# Side-chain changes at the interface between a nanobody and a DUF2007 domain

The target was a DUF2007 domain-containing protein from a Flavobacteriales bacterium: MNANWAIVYFSTSLHKITLVKSLLEGSEIDAIILNKQNSVYPSLNFEVNIELFVHSDNVIKAKHLIKKNQL

The starting binder was a nanobody (VHH): QVQLQESGGGLVQPGGSLRLSCAASGRLFNNDSMSWFRQAPGKEREFVAVALWSSGITFYADSVQGRFTVSRDDAKNTVYLQMNSLKPEDTAVYYCAIIRDLTVSRSSRYWGQGTQVTVSS

Residues are numbered sequentially along each chain, not by an antibody scheme. All structures and binding effects described here were computed rather than measured.

The site centred on the target helix carrying His15, Leu19, Lys21, Ser22 and Glu25. It extended to a loop bearing Glu28 and Asp30, the strand at Ile32 and Ile33, and the C-terminal residues Asn69 to Leu71. Each step altered the template, meaning the best binder up to that point.

## CDR1 and CDR3 along the target helix

The first step combined p.Asp101Thr and p.Ser105Gly in CDR3. Asp101 had formed a salt bridge with target Lys21, while Ser105 grazed target Ile32. This binder was predicted to bind more strongly than the starting design and became the template. Thr101 rested against Lys21, and Gly105 still brushed Ile32. The salt bridge was evidently dispensable, and glycine may have eased the loop's turn, but neither substitution was tested alone.

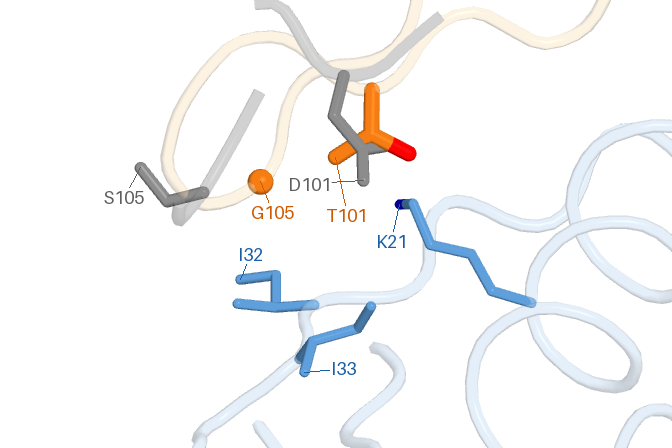
The p.Asp101Thr and p.Ser105Gly substitutions near target Lys21, Ile32 and Ile33, with old side chains gray, new ones orange and target residues blue. Each close-up shows one of several predicted models, with close polar atoms joined by dashes; the discussion ignores those that don't recur across predictions.

Next, p.Ser33Asn replaced the CDR1 serine that hydrogen-bonded to target Ser22. It greatly weakened predicted binding. The complex could not be modelled reliably, perhaps because the longer amide fitted poorly where a hydroxyl had sufficed.

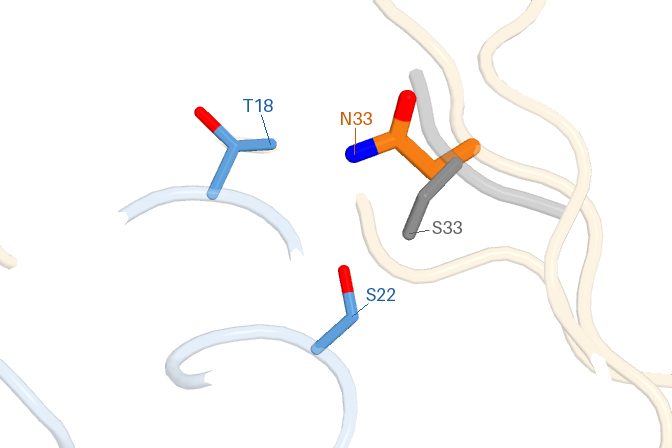
The p.Ser33Asn substitution beside target Thr18 and Ser22.

The pair p.Ser107Gly and p.Arg109Ala followed. Ser107 had hydrogen-bonded to target Lys21 and touched Glu25. Arg109 had lain against target Glu25 and Glu28, hydrogen-bonded to the Glu25 backbone and formed salt bridges with Glu25 and Asp30. Together the substitutions severely hindered modelled binding. No dependable arrangement emerged, plausibly because both polar side chains were gone.

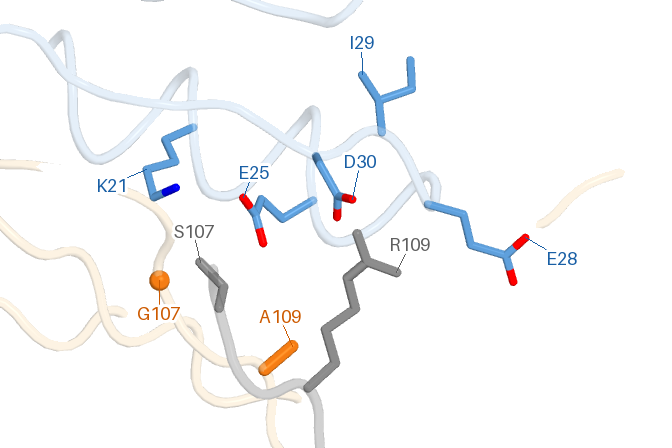
The p.Ser107Gly and p.Arg109Ala substitutions with target Lys21, Glu25, Glu28 and Asp30.

Another step joined p.Gly105Ser, restoring serine near target Ile32, with p.Arg109Met at the acidic patch. The variant was expected to bind far more weakly than the template. Its position on the target was uncertain. Serine had been compatible with the starting complex, so suspicion fell on methionine, which is long but uncharged.

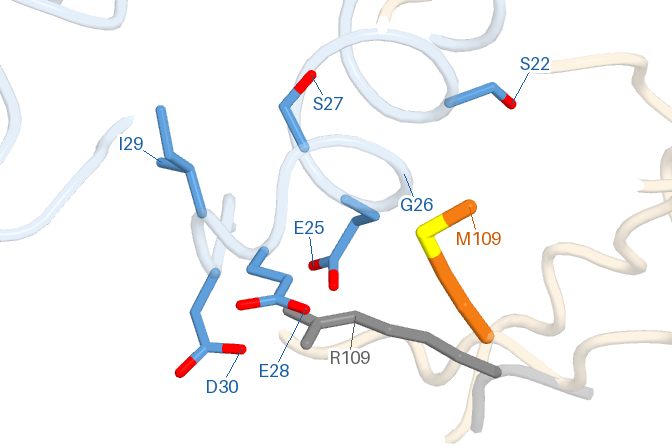
The p.Arg109Met substitution, laid onto the earlier design's pose, near target Glu25, Glu28 and Asp30.

## CDR2 and the CDR3 loop at the margins of the site

In CDR2, p.Phe59His replaced a ring that lay against target Leu19, Asn69 and Leu71. It greatly strengthened predicted binding and was carried forward. His59 kept both leucine contacts and hydrogen-bonded to the Asn69 backbone, while binder Phe47 gained contact with Asn69. A ring with polar nitrogens probably suited this junction of hydrophobic side chains and exposed backbone.

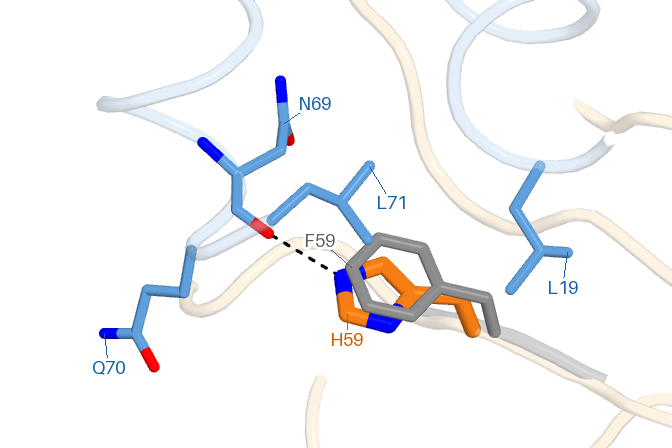
The p.Phe59His substitution among target Leu19, Asn69, Gln70 and Leu71.

The substitution p.Arg106His altered a CDR3 residue with no persistent target contact. It was roughly neutral for modelled binding, and the template stood. His106 only skimmed target Ile32, suggesting that this position contributed little.

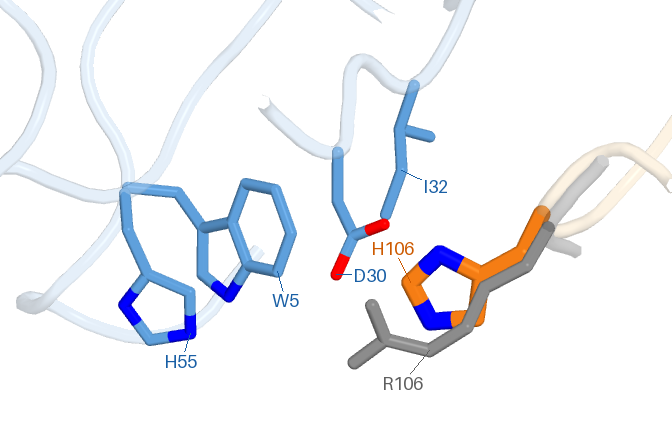
The p.Arg106His substitution near target Trp5, Asp30, Ile32 and His55.

The next step paired p.Ser55Phe, at a CDR2 serine just touching target His15, with p.Arg106Asn at that same uncommitted CDR3 position. This binder was predicted to bind more weakly than the template. Phe55 met target Leu14, His15 and Thr18, and Asn106 grazed Asp30, but binder Leu52 lost contact with His15. The bulky ring may have displaced its neighbour, although an effect of Asn106 could not be excluded.

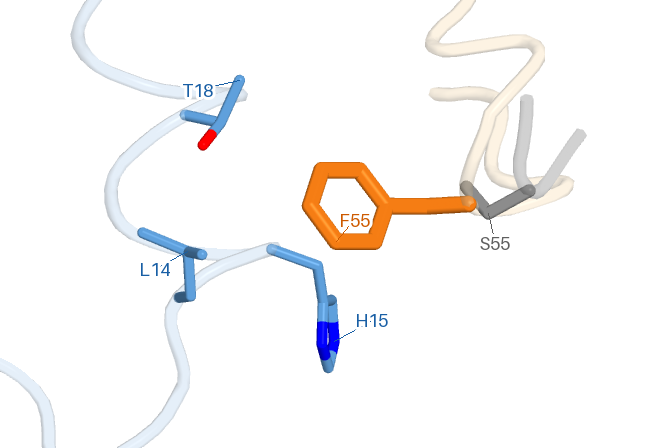
The p.Ser55Phe substitution beside target Leu14, His15 and Thr18.

## The acidic patch and the His15 edge

On its own, p.Arg109Ile exchanged the partner of target Glu25, Glu28 and Asp30 for a branched hydrocarbon. It sharply weakened computed binding. No reliable complex was obtained, consistent with a need for charge or hydrogen-bond donors here.

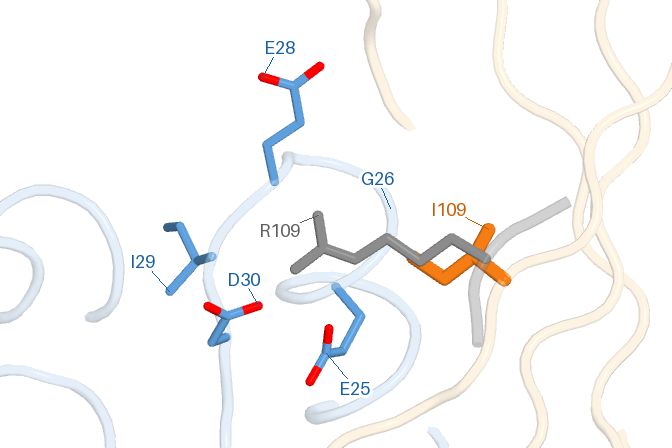
The p.Arg109Ile substitution facing target Glu25, Glu28 and Asp30.

With p.Ser55Ala, the serine at the edge of target His15 lost its hydroxyl. This hindered predicted binding. Ala55 settled against His15, while a distant salt bridge between binder Arg45 and target Glu28 disappeared. The local contacts did not explain the result, though neither nonpolar replacement at position 55 had appeared in an improved design.

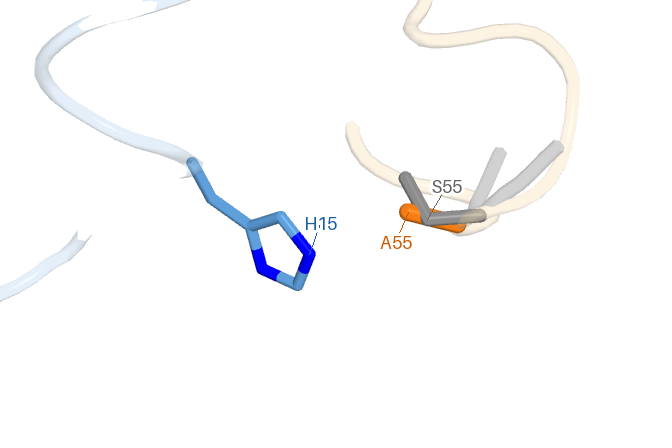
The p.Ser55Ala substitution next to target His15.

Then p.Ile99Val shortened a CDR3 side chain resting on target Ser22 and Glu25, while p.Arg109Phe replaced the salt-bridging arginine. The variant was expected to bind far more weakly than the template. It could not be placed with confidence. The lost charge might have been enough, leaving valine's effect unknown.

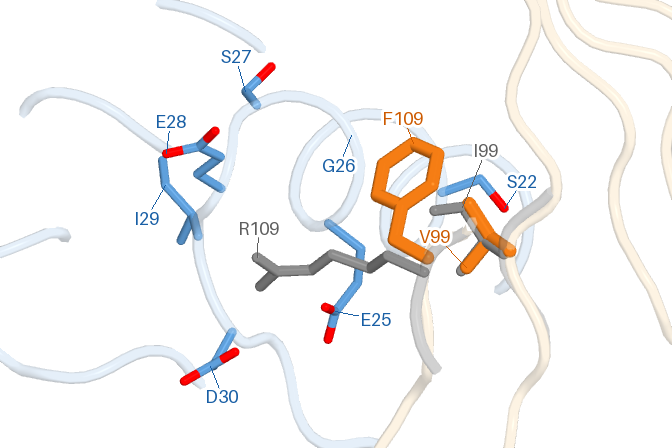
The p.Ile99Val and p.Arg109Phe substitutions, laid onto the earlier design's pose, near target Ser22, Glu25, Glu28 and Asp30.

## Polar contacts and the helix face

The substitutions p.His59Leu and p.Ser107His changed the residues hydrogen-bonded to the target's Asn69 backbone and Lys21, respectively. They greatly weakened predicted binding. The binding geometry was unresolved. Leucine has no side-chain donor and histidine might have crowded Lys21, but their effects could not be separated.

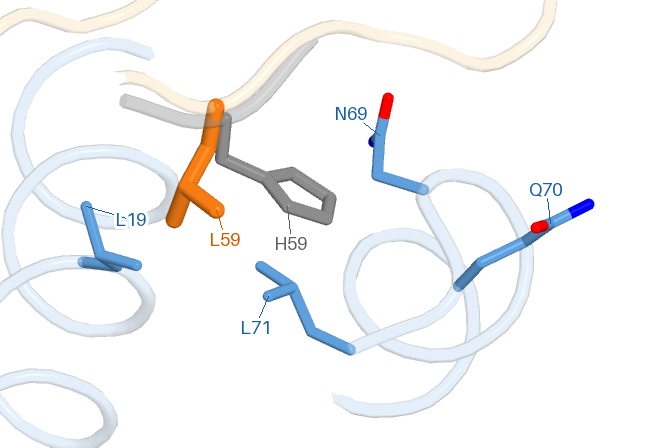
The p.His59Leu substitution, laid onto the earlier design's pose, among target Leu19, Asn69 and Leu71.

The substitution p.Ser33Asn, opposite target Ser22, was revisited in the template containing His59. It severely hindered modelled binding. This time Asn33 retained a hydrogen bond to Ser22, so the contacts did not account for the loss. Side-chain size remained a possible cause.

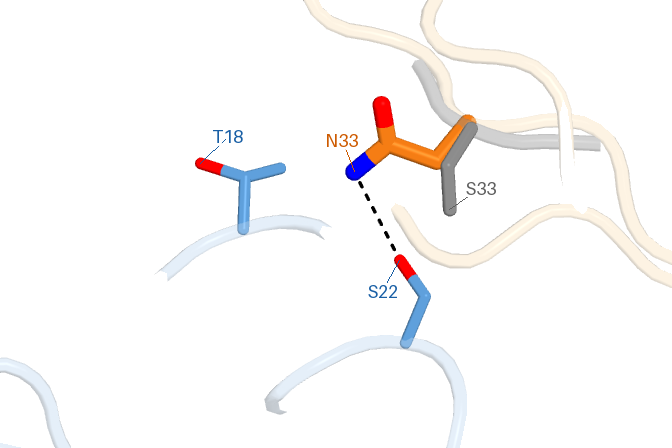
The p.Ser33Asn substitution in the His59 template, with target Thr18 and Ser22.

Next, p.Arg109Tyr put a phenol in place of the arginine bridging target Glu25 and Asp30. This binder was predicted to bind much more weakly than the template. No trustworthy structure resulted, suggesting that a neutral hydrogen-bond donor could not replace the charged guanidinium group.

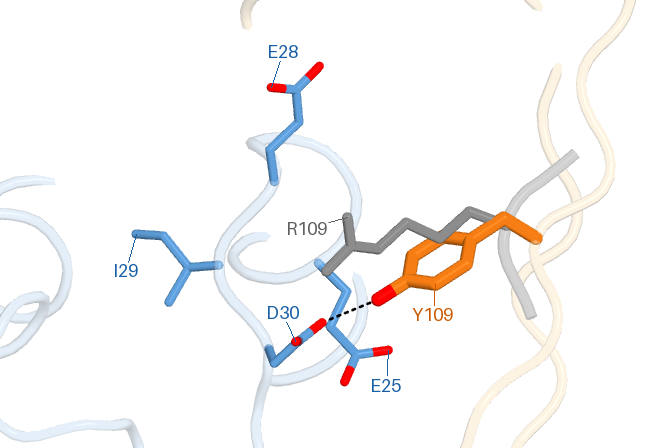
The p.Arg109Tyr substitution near target Glu25, Glu28 and Asp30.

The substitution p.Ile99Gly removed the side chain covering target Ser22 and Glu25. It drastically weakened computed binding. The model gave no clear orientation, perhaps because glycine left a gap against the helix or loosened the base of CDR3.

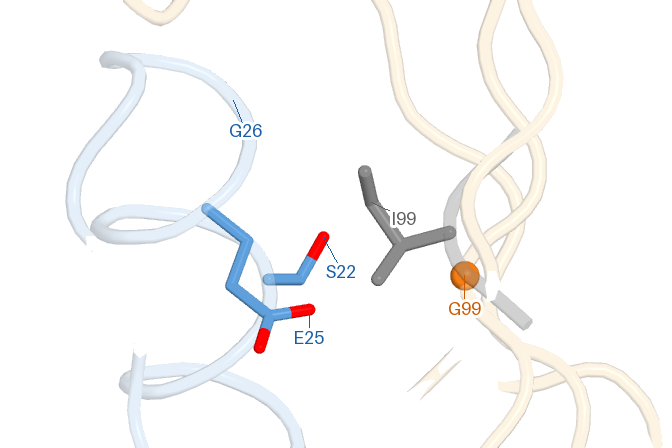
The p.Ile99Gly substitution over target Ser22, Glu25 and Gly26.

## The rim of the interface and the CDR3 loop

In CDR2, p.Ile57Val trimmed a residue lying against target His15. It was approximately neutral for predicted binding and was not adopted. Val57 preserved the contact, so the extra carbon of isoleucine seemed unimportant.

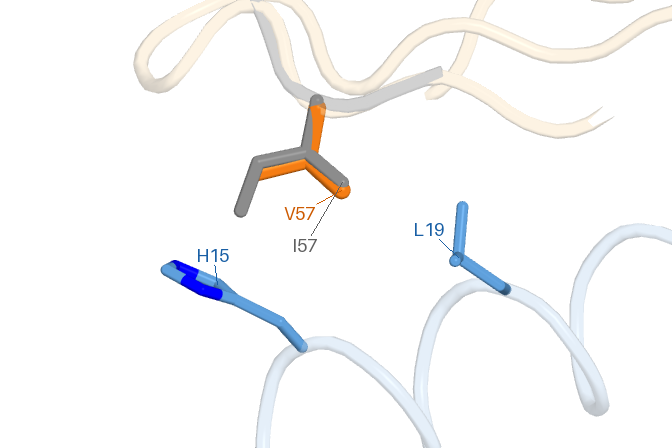
The p.Ile57Val substitution near target His15 and Leu19.

Together, p.Ser33Gly and p.Arg109Gly removed the side chains that engaged target Ser22 and the acidic patch. The variant was expected to bind far more weakly than the template. It found no convincing placement, as with every other replacement of Arg109, so little could be inferred about Gly33.

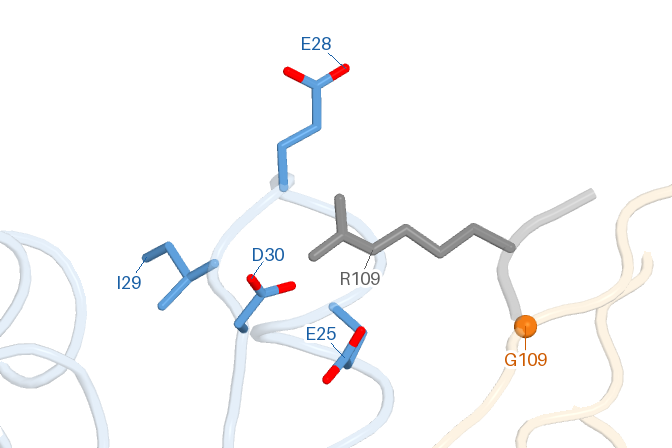
The p.Arg109Gly substitution opposite target Glu25, Glu28 and Asp30.

In CDR3, p.Val104Asp changed a residue that had no lasting contact with the target. It strengthened predicted binding and was retained. Asp104 only brushed target Ile32 and Ile33, but the backbone of binder Gly105 now hydrogen-bonded to target Lys21 and the Ile33 backbone. Binder Phe37 also regained contact with target Leu23. Aspartate probably acted indirectly, favouring a turn that presented the loop to the strand.

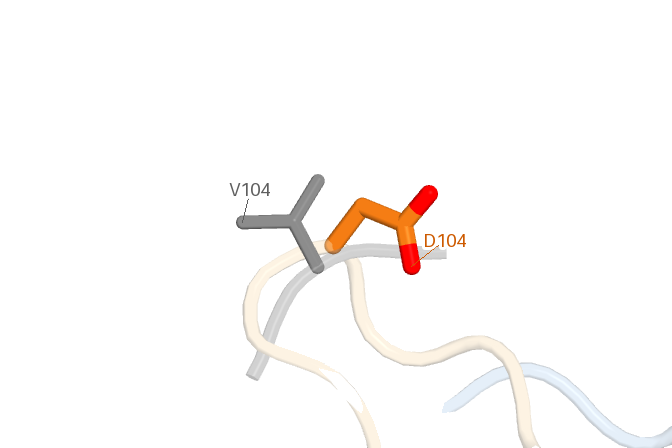
The p.Val104Asp substitution, with no target residue close enough to be drawn.

## What the target favoured

The best design carried p.Phe59His, p.Asp101Thr, p.Val104Asp and p.Ser105Gly. It had a confidently modelled interface and was predicted to bind far more strongly than the starting nanobody.

Its sequence was: QVQLQESGGGLVQPGGSLRLSCAASGRLFNNDSMSWFRQAPGKEREFVAVALWSSGITHYADSVQGRFTVSRDDAKNTVYLQMNSLKPEDTAVYYCAIIRTLTDGRSSRYWGQGTQVTVSS

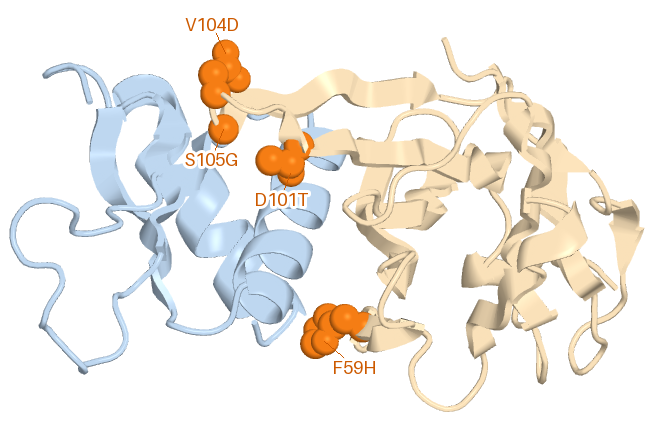
The final complex, with the target pale blue, the binder pale orange and side chains differing from the start as orange spheres.

The predictions favoured binder Arg109 against the target's acidic patch, a small hydroxyl at Ser33 opposite target Ser22, and the bulk of Ile99 over the helix. At binder position 59 they preferred histidine, which could both touch the leucines and bond to the target backbone. They also favoured Asp104 in a loop containing Thr101 and Gly105, the latter two supported only as a pair. Binder Phe37, Phe47, Leu52 and Trp111 supplied hydrophobic contacts but were never varied, and Ser107 was never changed alone.

Valine at binder position 57 and histidine at 106 were tolerated. The predictions argued against uncharged residues at 109, asparagine at 33, glycine at 99 and, less sharply, nonpolar replacements of Ser55.